The target is the RapA2 cadherin-like domain-containing protein from a Verrucomicrobiota bacterium.

Target sequence, possibly a single domain of the protein: MRCVAVDSSTSVTDQVAAVGVSVSPGAQFDFLDTGNGTLPVGTVFTVINNTSADPIAGTFSNLPDGATFTSNSNTYQVNYAGGDGNDLTLTVVP

Starting minibinder: SSYTLRVLLLQKGTSKEKVAEKIKSMDLEDDNEIAKASLKSAFEKFGLDFSEVEDGFSYGDPDVWVSAILILLEAFRKKPDVKAFKIVMLSRSQ

Computed backbone of the complex, before any changes:
Amino acid sequence: MRCVAVDSSTSVTDQVAAVGVSVSPGAQFDFLDTGNGTLPVGTVFTVINNTSADPIAGTFSNLPDGATFTSNSNTYQVNYAGGDGNDLTLTVVP
Amino acid sequence: SSYTLRVLLLQKGTSKEKVAEKIKSMDLEDDNEIAKASLKSAFEKFGLDFSEVEDGFSYGDPDVWVSAILILLEAFRKKPDVKAFKIVMLSRSQ
Repeated sequence: MRCVAVDSSTSVTDQVAAVGVSVSPGAQFDFLDTGNGTLPVGTVFTVINNTSADPIAGTFSNLPDGATFTSNSNTYQVNYAGGDGNDLTLTVVP
Repeated sequence: SSYTLRVLLLQKGTSKEKVAEKIKSMDLEDDNEIAKASLKSAFEKFGLDFSEVEDGFSYGDPDVWVSAILILLEAFRKKPDVKAFKIVMLSRSQ
């Protein structure tokens, strides 16, 4: 799996885009937050844009599906079935 | 080998010094063609000319990642409708 910078509709962002995505066992996720601003609830960051009809296979070992995490002023919810149902997204939640 | 997917989140209130510290802590290699392609895509999204930093990659300038991302941050600050942007990178451990 490889990362490619791609802009999102809610922010200027990078994303991985691929036809078919598989996350290897032991793959790690690292969230490096440089700011302390409050983002609007409902802001979506598309991290992986999977254009296959098949779901993303596997998860990052430290980023379970449906989990939330807090970084500075914002809480993010992880969704491996985001976007059109097959993407990895982070959504700002209350 | 394993992979780490990194999301670097940038916001308008972040100091250039703090961003530089975060980028250096990621220990990005100058031969990471995926991250370089991602950086080039981000430059294009902001309407920037990647040739401004291309020589730094060719010469192996140790500060090229910092320089490139600070250029992105400056352009981002000039976009009042964007609250945050992210850079997504993939690193492979040996």

All structures and binding changes here are computed predictions, not experimental observations.

What happens with asparagine in place of the binder's Lys86, a second-strand residue that hydrogen-bonds to the backbone of target Asp14 and Thr46 and lies against Phe45 and Val47? Predicted binding is essentially unchanged, so the starting design remains the running best. Asn86 keeps only the Phe45 contact, but new packing elsewhere, including binder Val88 against target Val47, may compensate.

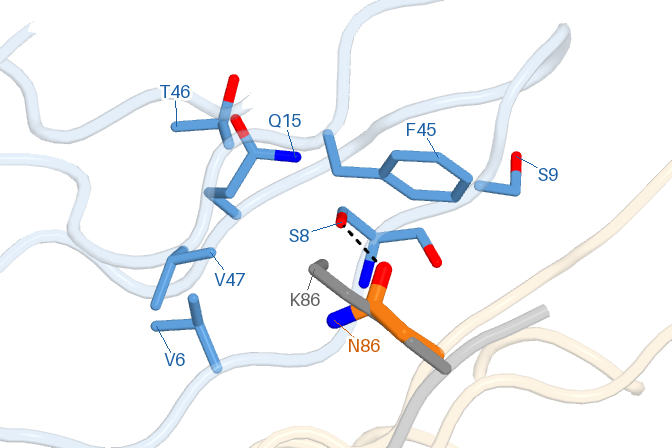
Asparagine in place of Lys86 near target Phe45, Thr46 and Val47, with the old side chain gray, the new one orange and target residues blue. Only one of the repeated predictions is pictured each time, with dashes for its possible hydrogen bonds; the text follows the consensus of the predictions, so the two can differ.

How does the binder fare with tyrosine in place of Val88, which grazes target Cys3, Asp14, Gln15, Val16 and Val47 from the same strand? The predicted effect is strongly negative. Tyr88 meets target Arg2, Val4, Val16, Thr46 and Val47, but binder Leu5 and Val7 lose their packing on target Ile48 and Val47, respectively. The large ring probably gains its contacts at the first strand's expense.

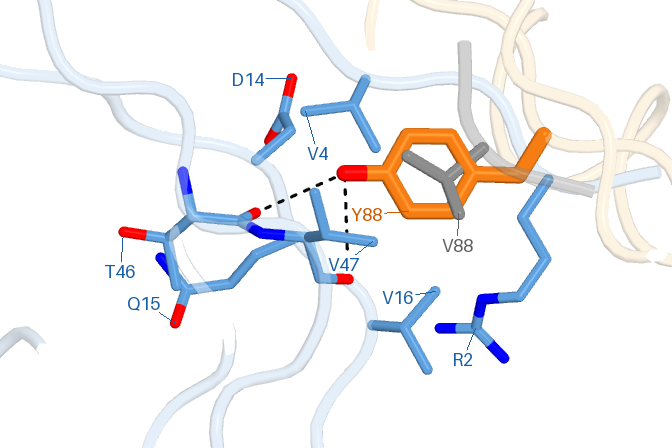
Tyrosine in place of Val88, with target Arg2, Val4, Val16 and Val47.

What about arginine in place of Ile87, a neighboring binder residue with no lasting target contact? This substitution is predicted to impair binding severely. Arg87 only brushes target Asp14, and the binder shifts position. Isoleucine may support the binder's own fold, a job ill suited to a charged side chain.

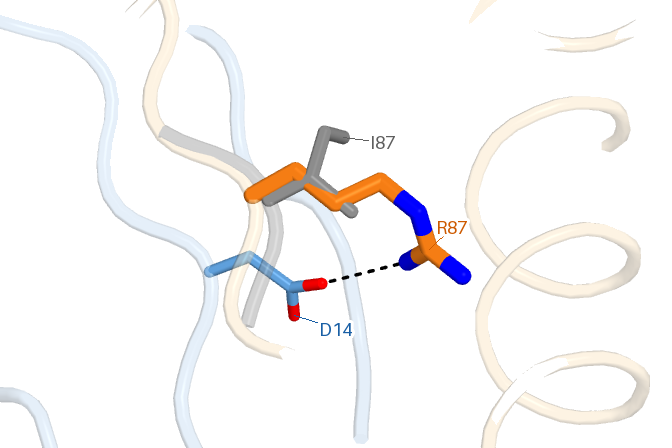
Arginine in place of Ile87, with target Asp14.

Does valine in place of Leu90, farther along that binder strand and just grazing target Met1, make a difference? The predicted effect is neutral, and the starting design stays. Val90 makes no steady contact, suggesting that the touch on Met1 contributes little.

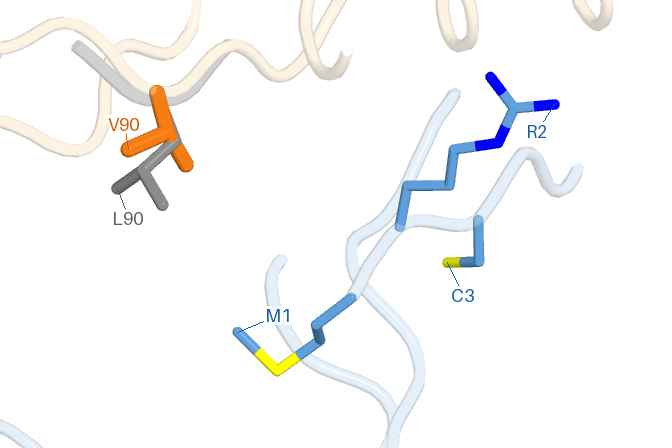
Valine in place of Leu90, with target Met1, Arg2 and Cys3.

What follows from leucine in place of Ala84, where the binder's second strand lightly touches target Leu39 and Phe45? Predicted binding is weaker. Leu84 packs against both residues and target Ser11, and forms a backbone hydrogen bond with target Val12. These added contacts do not explain the loss, though the site may be too tight for leucine.

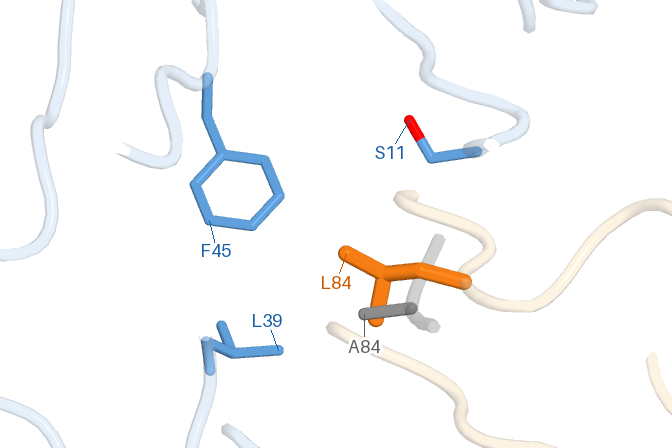
Leucine in place of Ala84, with target Ser11, Leu39 and Phe45.

And leucine in place of Lys83, a binder loop residue that skims target Leu39 and Pro40? This step is predicted to improve binding and becomes the running best. Leu83 settles against Pro40 as the binder repositions, and binder Ala84 now packs against target Phe45. This nonpolar patch probably prefers a hydrocarbon side chain to a charged one.

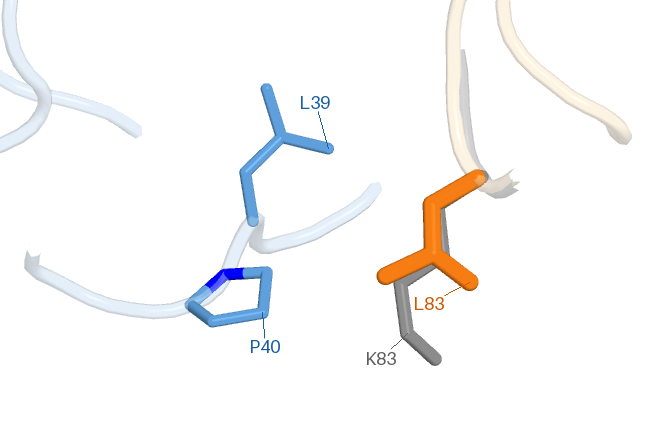
Leucine in place of Lys83, with target Leu39 and Pro40.

In the binder's first strand, Leu5 makes backbone hydrogen bonds with target Gln28 and Asp30 and nestles against Phe29, Val47, Ile48 and Phe60. What does isoleucine in place of Leu5 do? The predicted effect is negative. Ile5 keeps the same partners, but the binder moves and its Lys86 loses a salt bridge to target Asp14, among other contacts. Branching nearer the backbone may change how the strand sits.

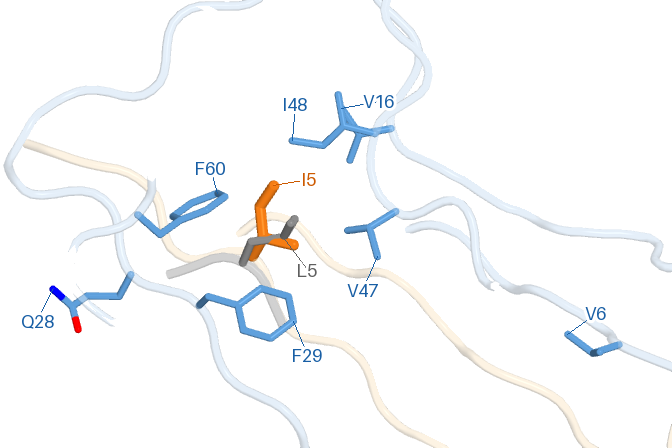
Isoleucine in place of Leu5, with target Phe29, Val47, Ile48 and Phe60.

Binder Gln11, later in that strand, rests on target Gly35 and Gly37 and hydrogen-bonds to the Gly37 backbone. What comes of serine in place of Gln11? Predicted binding is stronger, and Ser11 joins Leu83 in the running best. Serine only brushes target Gly35, Asn36 and Gly37, so its contacts do not account for the gain. A short polar side chain may be easier to accommodate beside this loop.

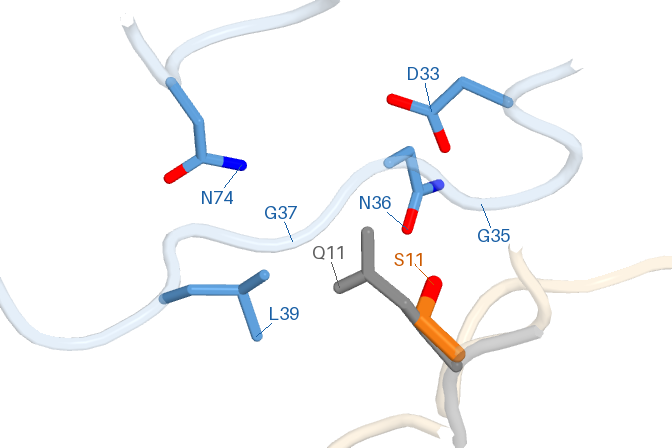
Serine in place of Gln11, with target Asp33, Gly35, Asn36 and Gly37.

What is the effect of tyrosine in place of Thr14, a binder loop residue that both hydrogen-bonds to and lies against target Thr34? Predicted binding holds about level, and the running best stands. Tyr14 merely skims target Thr34 and Gly35, while binder Leu10 picks up packing on Thr34, perhaps offsetting the loss.

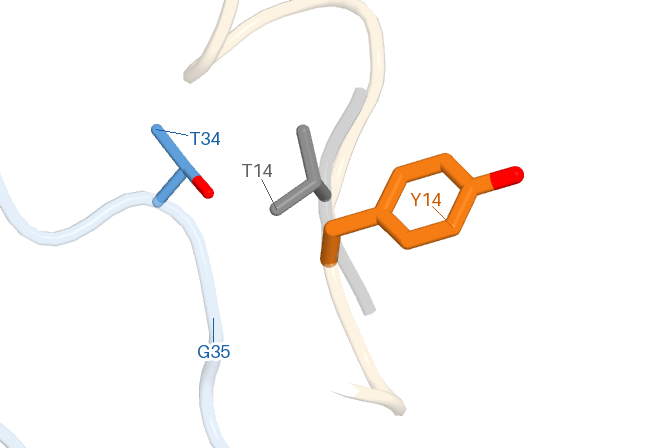
Tyrosine in place of Thr14, with target Thr34 and Gly35.

How does methionine in place of binder Leu5 fare, at the site formed by target Phe29, Val47, Ile48 and Phe60? It is predicted to impair binding. Met5 keeps the backbone bonds but loses Val47, and the binder again shifts. Together with the isoleucine result, this suggests that leucine's shape matters as well as its hydrophobicity.

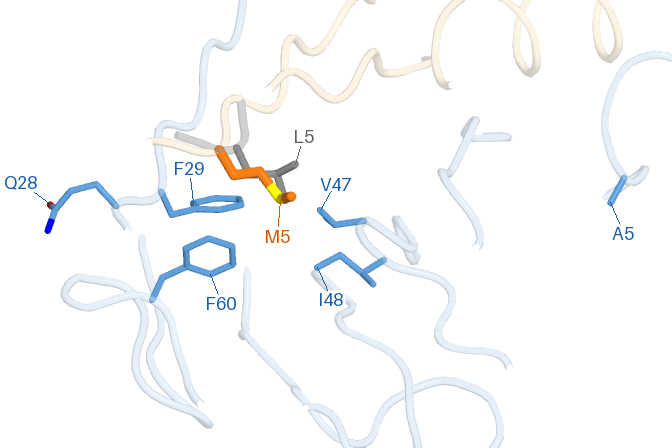
Methionine in place of Leu5, with target Phe29, Val47, Ile48 and Phe60.

Binder Lys86 now forms a salt bridge with target Asp14, bonds to the Asp14 and Thr46 backbone, and lies on Phe45. What does glutamine in place of Lys86 bring? Predicted binding is weaker. Gln86 retains Phe45 and Thr46 but loses Asp14, and the binder moves. The missing charge may matter here, whereas the harmless asparagine substitution was made in a design without that salt bridge.

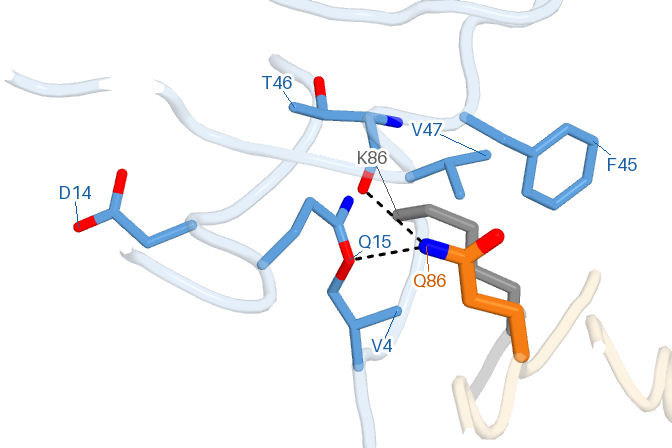
Glutamine in place of Lys86, with target Asp14, Phe45 and Thr46.

What about tyrosine in place of Val7, a first-strand binder residue that pairs its backbone with target Asp30 and Leu32 and packs against Phe29, Phe31 and Val47? Predicted binding is far weaker. Tyr7 keeps these contacts and adds target Phe45, but binder Lys86 loses target Phe45 and Thr46, and binder Val88 loses Val47. The ring probably crowds out the second strand.

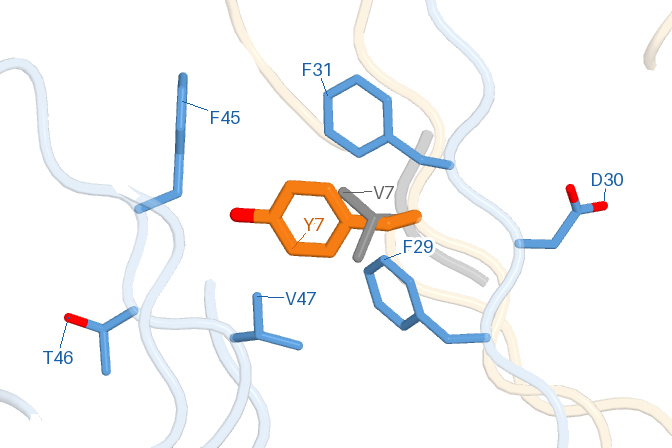
Tyrosine in place of Val7, with target Phe29, Phe31, Phe45 and Val47.

Does phenylalanine in place of Leu83, the binder loop residue resting on target Pro40, change anything? The predicted effect is negligible, so leucine stays. Phe83 rests on the same proline, which appears to accept either nonpolar shape.

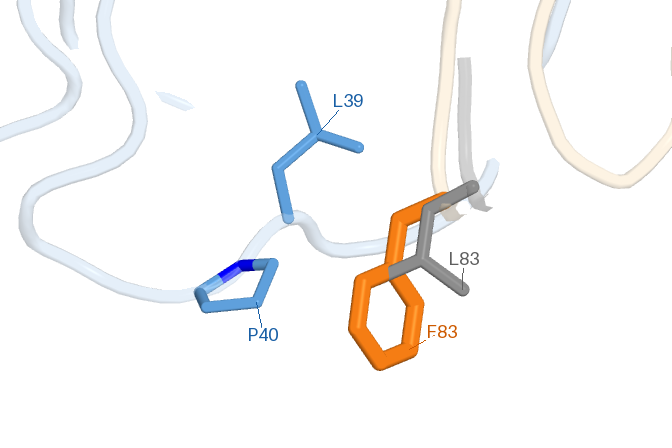
Phenylalanine in place of Leu83, with target Leu39 and Pro40.

What happens with leucine in place of Gly13, where a binder loop grazes target Thr34, Gly35 and Asn36? The predicted effect is strongly negative, and the variant cannot be placed on the target with confidence. Its contacts are therefore unknown. The loop may need glycine's small size or its unusual backbone angles.

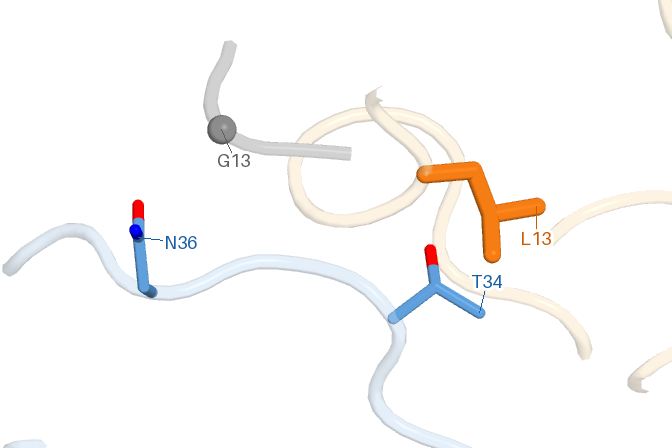
Leucine in place of Gly13, overlaid on the earlier design's binding position, with target Thr34 and Asn36.

Binder Arg6, in the first strand, forms a salt bridge with target Asp30 and lies against it and Leu32. How does asparagine in place of Arg6 fare? The predicted effect is positive, and the substitution enters the running best. Asn6 hardly reaches Asp30, but binder Leu8 gains packing on target Leu32, and binder Ser11 gains hydrogen bonds to target Asp33 and the Asn36 backbone. Removing the long side chain may let the rest of the strand settle closer.

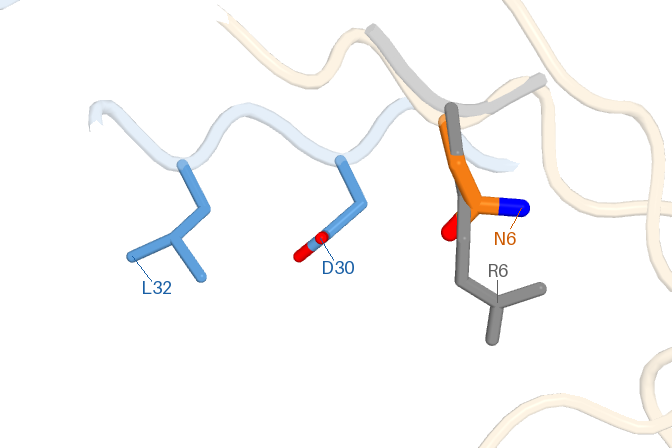
Asparagine in place of Arg6, with target Asp30 and Leu32.

What results from phenylalanine in place of Leu9, a first-strand binder residue that packs against target Phe31, Asp33 and Phe45 and makes backbone bonds with Leu32 and Thr34? This step is predicted to impair binding. Phe9 adds target Leu39 but loses its bonding to Thr34. The binder shifts, and its Ser11 lets go of the target's Asn36 and Gly37 backbone, suggesting that the ring displaces this end of the strand.

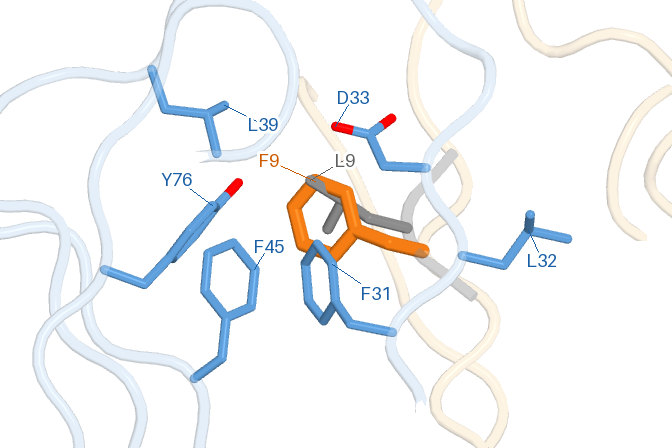
Phenylalanine in place of Leu9, with target Phe31, Asp33, Leu39 and Phe45.

And lysine in place of Glu29, a binder loop residue with no stable target contact? Predicted binding is much the same, and the substitution is not kept. Lys29 also stays clear of the target, which probably explains why reversing the charge matters so little.

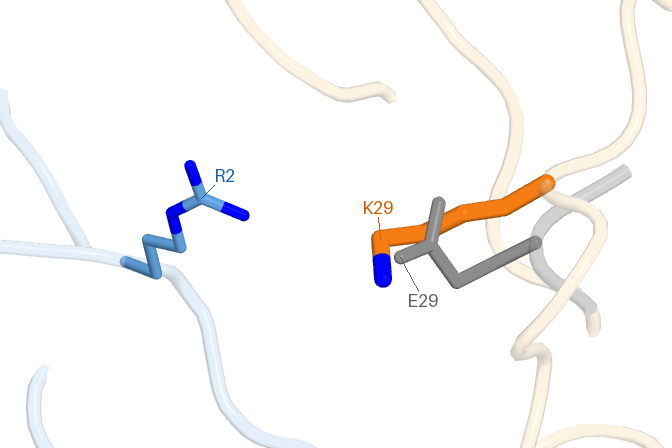
Lysine in place of Glu29, with target Arg2.

The best design overall carries Asn6, Ser11 and Leu83. Its predicted binding is far stronger than the starting design's, and its interface is modelled with confidence.

Final minibinder: SSYTLNVLLLSKGTSKEKVAEKIKSMDLEDDNEIAKASLKSAFEKFGLDFSEVEDGFSYGDPDVWVSAILILLEAFRKKPDVLAFKIVMLSRSQ

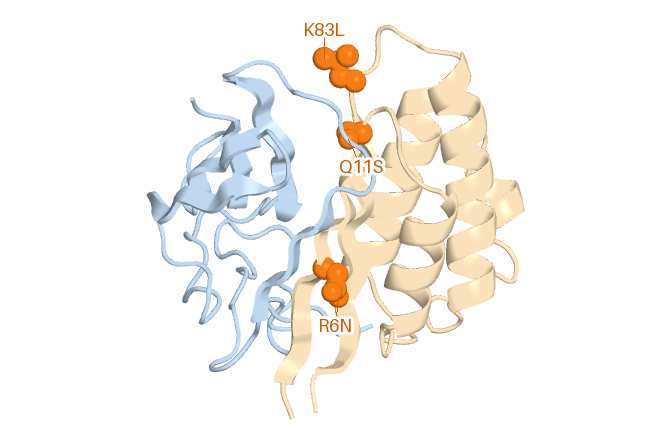
The final complex, with the target pale blue, the binder pale orange and the changed side chains as orange spheres.

The predictions favor a binder whose first strand pairs, backbone to backbone, with the target from Gln28 to Thr34. Binder Leu5, Val7 and Leu9 carry the hydrophobic side of this interface, covering target Phe29, Phe31, Phe45, Val47, Ile48 and Phe60, and each does better than the replacements tried. Short polar side chains are favored at binder positions 6 and 11, even at the cost of arginine's salt bridge to target Asp30. Position 83 prefers leucine or phenylalanine against target Pro40, and lysine remains a sound choice at 86, beside target Phe45 and Thr46.

The predictions argue against aromatic rings at binder positions 7, 9 and 88, leucine in place of Gly13 or Ala84, and arginine in place of Ile87, while positions 14, 29 and 90 tolerate the changes tried. Above all, they favor side chains that leave the paired strand well seated over those that merely add contacts.